The starting design is a 114-residue nanobody (VHH) that sits against a helix and a strand of a bacterial AsnC family transcriptional regulator. All structures and binding effects described here are computed predictions, not experimental measurements.

Target sequence: MATAMVLVTADPGKDRKVAQELKKIKGIEGVCLVSGLYDVVATVRGGSAEDILGTVYDKIRALPGVRGSHTMFCLEV

Starting nanobody: QVQLQESGGGLVQAGGSLRLSCAASGSLFENSPMGWYRQAPGKQREFVAISSGERVLLAGSVKGRFTISRDNAKNTVYLQMNSLEPEDTAVYYCNVDVMDLFYWGQGTQVTVSA

Predicted structure:
Amino acid sequence: MATAMVLVTADPGKDRKVAQELKKIKGIEGVCLVSGLYDVVATVRGGSAEDILGTVYDKIRALPGVRGSHTMFCLEV
Amino acid sequence: QVQLQESGGGLVQAGGSLRLSCAASGSLFENSPMGWYRQAPGKQREFVAISSGERVLLAGSVKGRFTISRDNAKNTVYLQMNSLEPEDTAVYYCNVDVMDLFYWGQGTQVTVSA
């Protein structure tokens, strides 16, 4: 079981819509609107790092209103 | 800014092959991920392939039929599409990721007839 934090940049005015759509994606457990360089942070889980990257490329990056993303894999402590 | 120019689309019969090209210009990093997405009429845009440094990832639906490659001297990514099926018909978009921001080309139409 793998976990990542995915930082998302949205088109202007689209951050709330992007956050709501992210919440619908299987494997996403938490979504927050944030300030700073990114607009949304999502916690993504999967069976492996490859599963998480599949979610990023297939679901997150393809989502209307997403301008960019950065994936940070987590080590659980 | 990054500008992307796709080429190589067209009409082909099922079982045929096409090679798409995407030349990038502007402020790029040598290892900026580059790849391809496609969108068929009435469907959401879907991932096809990405090349990041020495690593590539292909969507399951195209593994074994499509290959992605790069020419770093030309800042150009290629998608070799073999054994094309009518279900591959879509507008194919080039994509590059520069400092976590996505840039998209205008798209090139690929049509596969039975």

Residues are numbered sequentially along each chain, not by an antibody scheme. The binder's Phe47, Ile50 and Leu57 gather around the target's helical Tyr57, whose backbone hydrogen-bonds with binder Tyr37. In CDR3, Asn95 hydrogen-bonds to target Arg61, while Asp100 and Phe102 pair backbone to backbone with target Ser69 and Arg67. Each variant is compared with the parent sequence, meaning the best design up to that point.

## Variant 1

Q: What do E54G and L57R, both in CDR2, do to the starting design?

A: They are predicted to strengthen binding and enter the parent sequence. Binder Leu57 rests on target Tyr57, whereas the new arginine lies against target Gly54 and forms a salt bridge with target Asp58. Charge pairing is a plausible cause, though E54G, at a position without lasting contact, may contribute.

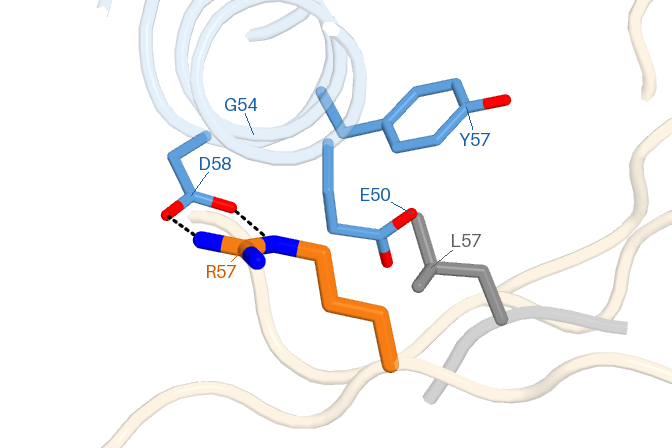
L57R near target Glu50, Gly54, Tyr57 and Asp58, with the old side chain gray, the new one orange and target residues blue. In every panel, a dashed line is a polar contact in that particular model; the text goes by what most predictions agree on, which may be fewer bonds.

## Variant 2

Q: How do I50Y, D97E and D100L fare?

A: The trio is predicted to weaken binding greatly. In the parent sequence, Ile50 touches target Tyr57, Asp97 pairs with target Arg61, and Asp100 hydrogen-bonds to target His70. Leucine cannot form side-chain hydrogen bonds, which may matter, but no reliable complex emerges to show it.

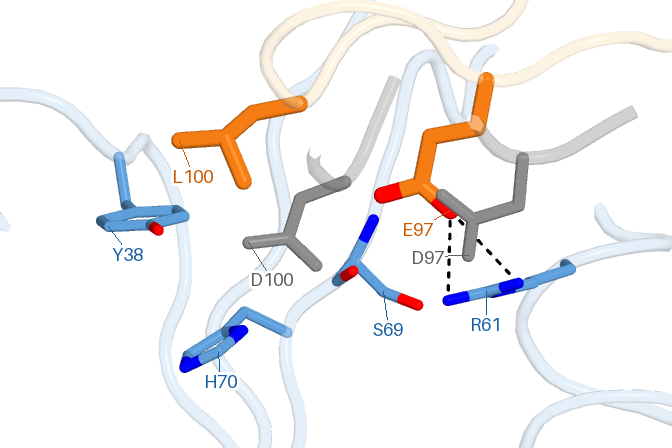
D100L and D97E beside target Tyr38, Arg61, Ser69 and His70.

## Variant 3

Q: What about I50W, N95G and D100H?

A: These edits are predicted to strengthen binding, and all carry forward. Binder Trp50 offers target Tyr57 a broader surface, and binder His100 keeps the bonds to target Ser69 and His70. Target Arg61 loses its hydrogen bond from binder Asn95 and its salt bridge with binder Asp97, so the new rings may be compensating.

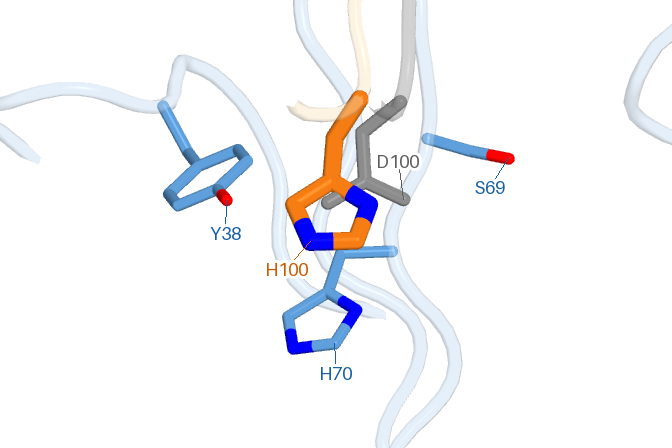
D100H with target Tyr38, Ser69 and His70.

## Variant 4

Q: What follows from W50I with H100N?

A: Binding is predicted to weaken sharply. Binder Ile50 still meets target Tyr57, and binder Asn100 bonds to target Tyr38, Ser69 and His70. Binder Arg57 loses target Glu50 and Tyr57, but the salt bridge to target Arg61 returns. These mixed changes do not explain so large a drop.

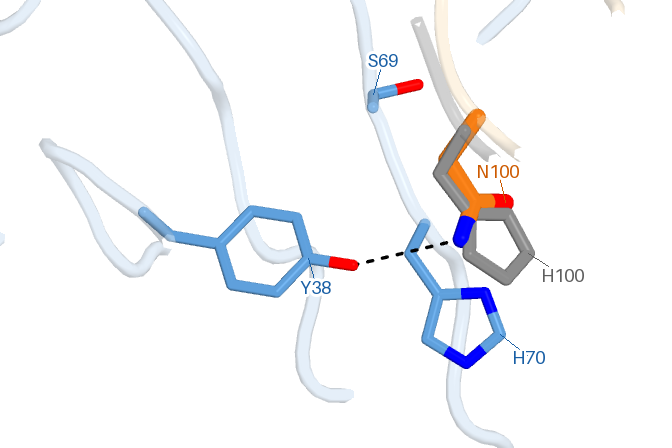
H100N with target Tyr38, Ser69 and His70.

## Variant 5

Q: How does the design respond to F29S, R55S and G95W?

A: This set is predicted to weaken binding severely. None of the replaced residues holds the target steadily, and the variant has no dependable placement. Tryptophan might crowd binder Phe102, which already lies on target Arg61, or the two serines might alter CDR1 and CDR2.

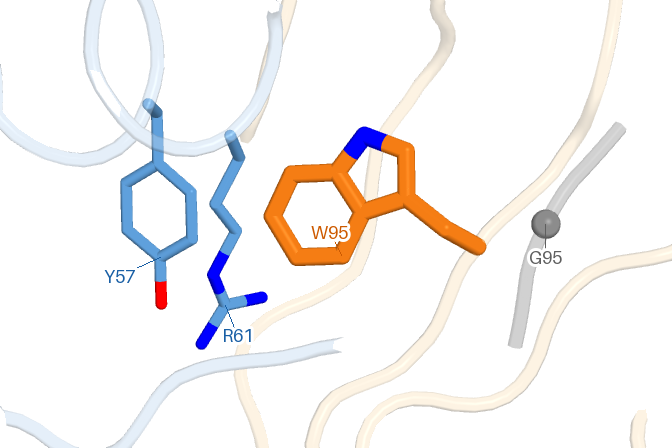
G95W near target Tyr57 and Arg61.

## Variant 6

Q: What happens with W50V and F102L?

A: They are predicted to weaken binding markedly. Binder Trp50 covers target Tyr57, and binder Phe102 spans target Arg61 and the strand from Arg67 to Ser69. Shrinking both may leave too little packing, though the resulting arrangement is uncertain.

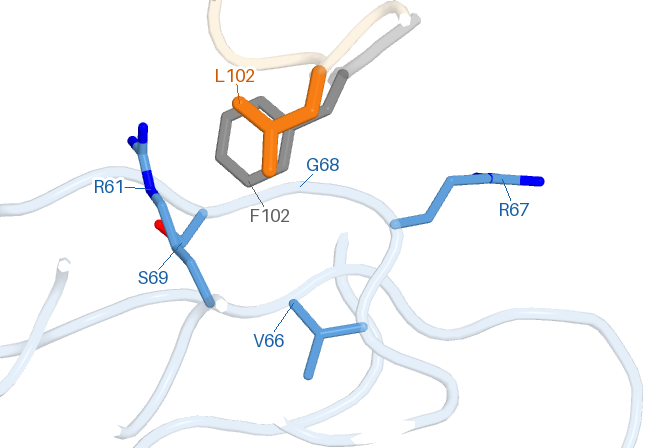
F102L against target Arg61 and Val66 through Ser69.

## Variant 7

Q: Where do P33I, W50I and F102S lead?

A: Together they are predicted to weaken binding substantially, with no trustworthy bound structure. Binder Pro33 in CDR1 has no stable contact to lose. The other edits again remove the rings facing target Tyr57 and Arg61, perhaps with nothing to take their place.

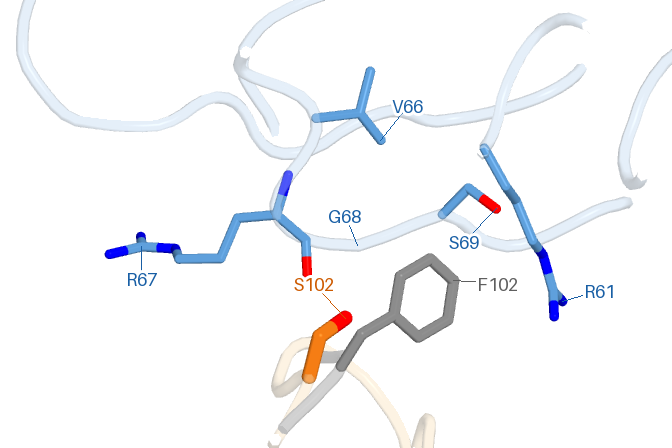
F102S overlaid on the parent sequence's pose, with target Arg61 and Val66 through Ser69.

## Variant 8

Q: What is the effect of L28V, G95W and F102S?

A: The combination is predicted to strengthen binding and becomes the parent sequence. Unlike glycine, binder Trp95 presses on both target Tyr57 and Arg61. Binder Ser102 keeps only target Arg67 among phenylalanine's partners, and binder Val28 makes no lasting contact. The binder's Asp97 regains its salt bridge and its Arg45 reaches target Ala62 and Val66, although its His100 loses the bonds to the strand.

G95W and F102S each appear in an earlier unfavorable variant. This suggests that they work as a pair, with serine making room and tryptophan replacing lost packing, but no variant separates them from L28V.

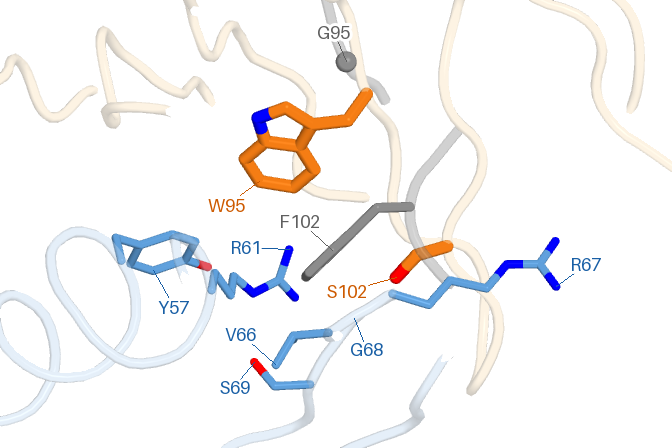
F102S and G95W with target Tyr57, Arg61 and Val66 through Ser69.

## Variant 9

Q: How do W50F and S102Q compare?

A: They are predicted to weaken binding considerably. Binder Phe50 stays on target Tyr57, but binder Gln102 trades the hydrogen bond to target Arg67 for contact with target Arg61 and Gly68. Binder His100 also moves from target Leu37 and Tyr38 to His70. Losing the strand bond may be part of the cost.

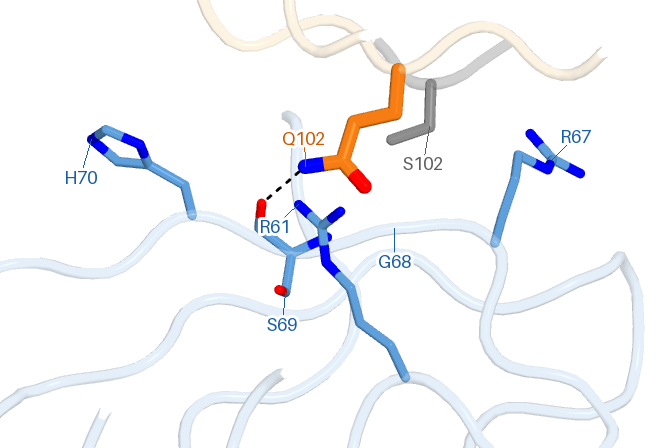
S102Q near target Arg61 and Arg67 through His70.

## Variant 10

Q: What if CDR3 takes W95Y, H100V and S102Y?

A: Binding is predicted to weaken greatly. The edits replace the binder's tryptophan on target Tyr57 and Arg61, its histidine on target Leu37 and Tyr38, and its serine on target Arg67. Two tyrosines may compete for space, but the new contacts cannot be established.

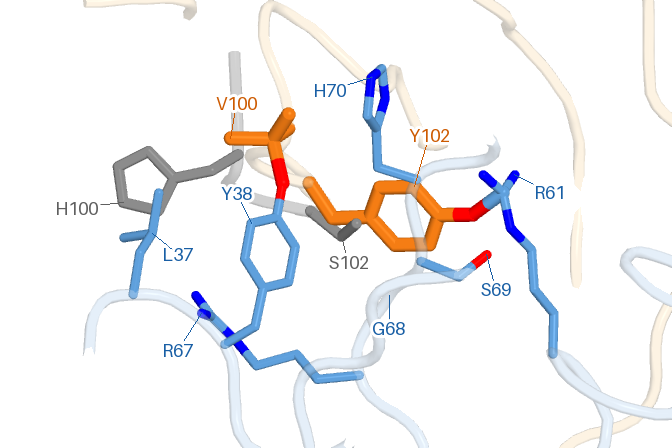
S102Y and H100V with target Leu37, Tyr38, Arg61 and Arg67 through His70.

## Variant 11

Q: What comes of P33L plus R57S?

A: The pair is predicted to weaken binding sharply, leaving no credible complex. Binder Pro33 has no steady partner, and binder Arg57 now only grazes target Glu50, Leu53, Gly54 and Asp58. Such light contacts explain little, though a positive charge may still suit that acidic patch.

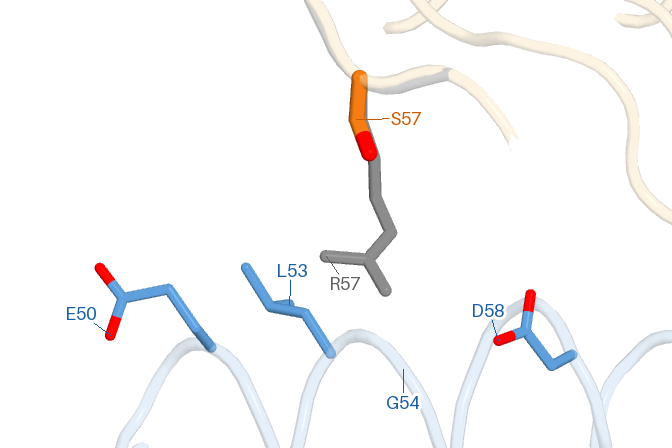
R57S overlaid on the parent sequence's pose, with target Glu50, Leu53, Gly54 and Asp58.

## Variant 12

Q: And R57S with S102Y?

A: This too is predicted to weaken binding severely. It removes the binder's charge near target Asp58 and puts a large ring where serine bonds to target Arg67. Either could hurt, and no reliable structure distinguishes them.

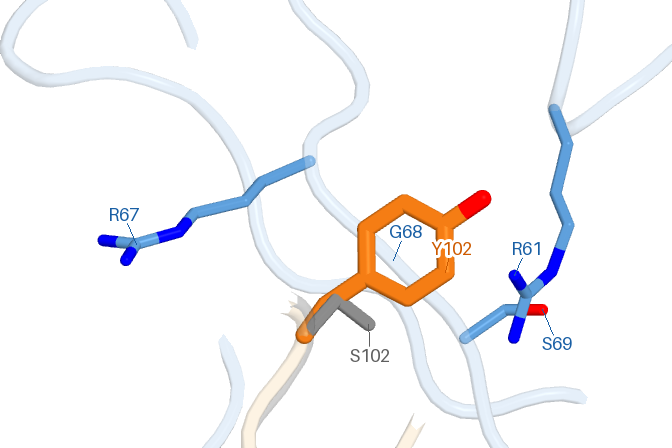
S102Y overlaid on the parent sequence's pose, with target Arg61 and Arg67 through Ser69.

## Variant 13

Q: How do R57Y and D97F affect the design?

A: They are predicted to weaken binding by a wide margin. Phenylalanine cannot reproduce binder Asp97's salt bridge to target Arg61, and tyrosine brings no positive charge to target Asp58. Lost charge matching is a reasonable guess, as the binder's position is unresolved.

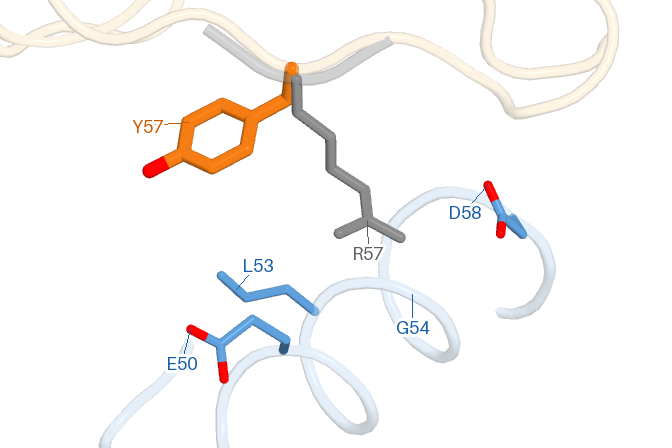
R57Y overlaid on the parent sequence's pose, with target Glu50, Leu53, Gly54 and Asp58.

## Variant 14

Q: What do W95M and D97Q bring?

A: These edits are predicted to weaken binding markedly, and no convincing fit appears. Both original residues hold target Arg61, one by packing and one by charge. A flexible methionine and a neutral amide probably grip it less well.

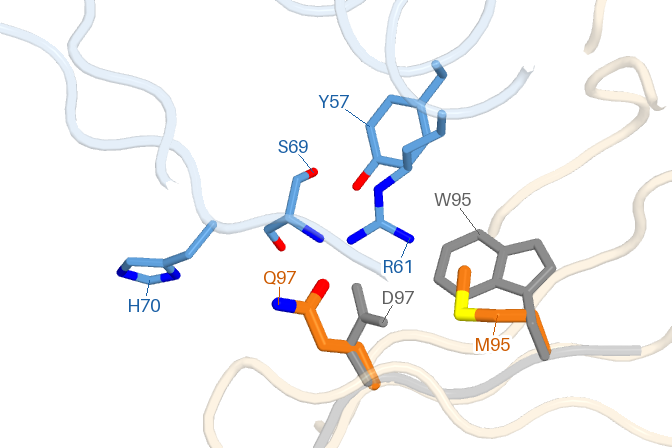
D97Q and W95M overlaid on the parent sequence's pose, with target Tyr57, Arg61, Ser69 and His70.

## Variant 15

Q: What results from P33I and D97Y?

A: Binding is predicted to weaken steeply. Target Arg61 again loses its acidic partner, and replacing the binder's proline could reshape CDR1. Without a dependable complex, both explanations remain tentative.

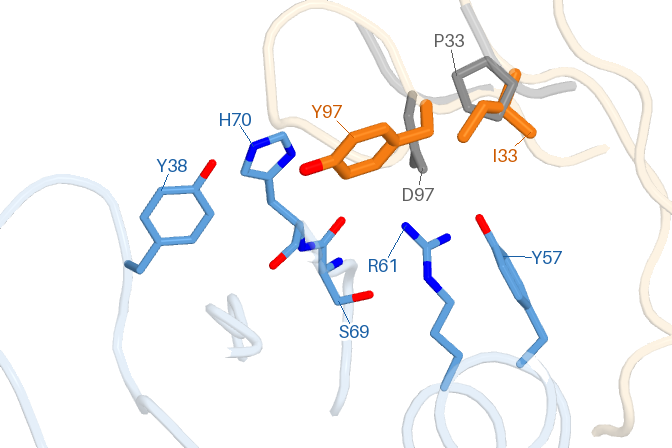
D97Y and P33I overlaid on the parent sequence's pose, with target Tyr38, Tyr57, Arg61, Ser69 and His70.

## Variant 16

Q: How about P33M, W95D and H100I?

A: The three are predicted to weaken binding greatly, with no clear bound arrangement. Aspartate might attract target Arg61, but it lacks tryptophan's broad face for that residue and target Tyr57. Losing the CDR1 proline, or the histidine beside target Leu37 and Tyr38, may add to the effect.

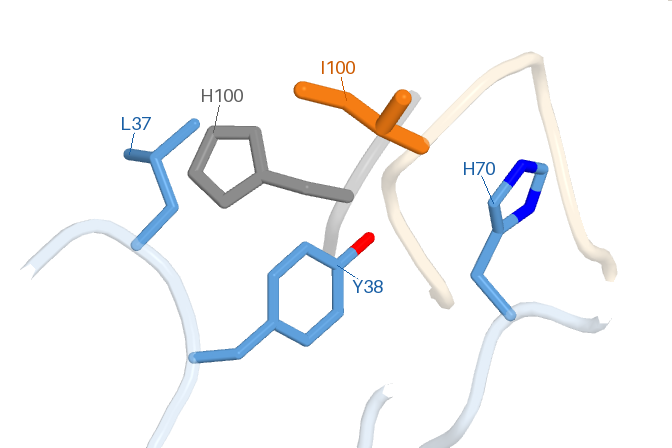
H100I beside target Leu37, Tyr38 and His70.

## Variant 17

Q: What happens when W50I joins D97E and S102Y?

A: The variant is predicted to weaken binding substantially. Yet binder Ile50 retains target Tyr57, binder Glu97 keeps the salt bridge, and binder Tyr102 hydrogen-bonds to target Arg61, Arg67 and Ser69. Binder Gln44 lets go of target Ala62 and Pro64, but overall the contacts do not account for the result.

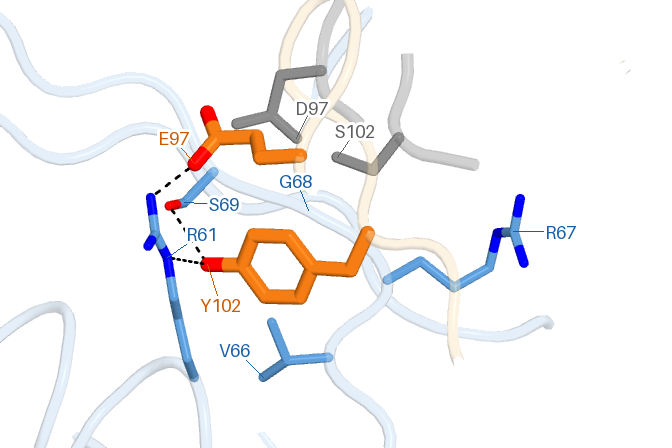
S102Y and D97E with target Arg61 and Val66 through Ser69.

## Variant 18

Q: What does W50I do alongside L58Y?

A: The two are predicted to strengthen binding and are kept. Binder Ile50 contacts target Tyr57 as tryptophan does, and neither residue at binder position 58 steadily touches the target. The nanobody shifts, so that its Phe47 meets target Asp58, its His100 pairs with the backbone of target Ser69 and rests on His70, and its Gln44 leaves target Ala62 and Pro64. This reseating may help, although variant 17 shows similar changes, so they cannot be the whole explanation.

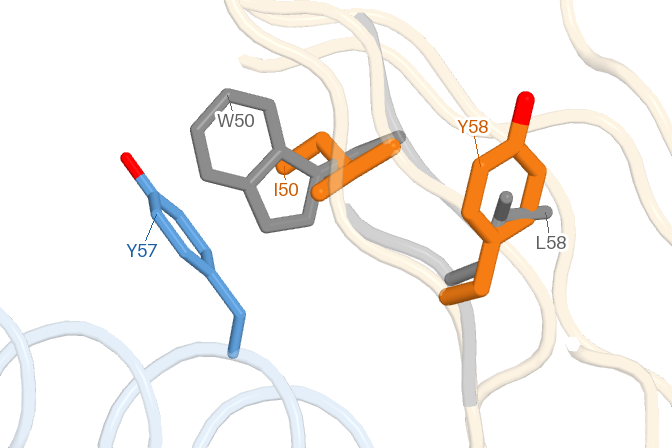
W50I and L58Y near target Tyr57, with the previous binder overlaid on the new pose.

## The resulting design

Variant 18 is the best overall, with a confidently modelled interface and far stronger predicted binding than the start. It carries L28V, E54G, L57R, L58Y, N95W, D100H and F102S, with position 50 back at isoleucine.

Final sequence: QVQLQESGGGLVQAGGSLRLSCAASGSVFENSPMGWYRQAPGKQREFVAISSGGRVRYAGSVKGRFTISRDNAKNTVYLQMNSLEPEDTAVYYCWVDVMHLSYWGQGTQVTVSA

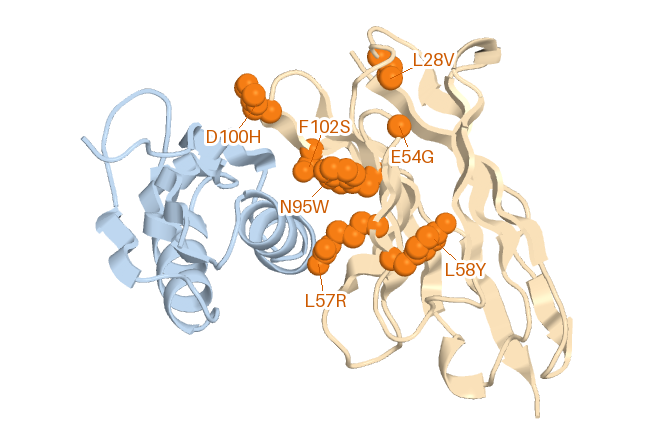
The final complex, with the target pale blue, the binder pale orange and side chains that differ from the start as orange spheres.

## What this target wants

Every variant combines edits, so preferences at single positions are inferences. On the helix, the predictions favor broad packing flanked by matched charges. Binder Trp95 covers target Tyr57 and Arg61, binder Asp97 pairs with target Arg61, and binder Arg57 pairs with target Asp58. The binder's framework Tyr37 and Phe47 support this patch, along with a hydrophobic residue at position 50, isoleucine or tryptophan depending on context.

Along the strand, the predictions favor backbone pairing from binder His100 and Ser102 to target Ser69 and Arg67, with a polar side chain at 100 and a small one at 102 once Trp95 is present.

They disfavor variants that replace the binder's Pro33, Arg57, Trp95 or Asp97, put an aliphatic residue at 100, or have rings at both 95 and 102 or at neither. Extra contacts alone do not ensure stronger predicted binding.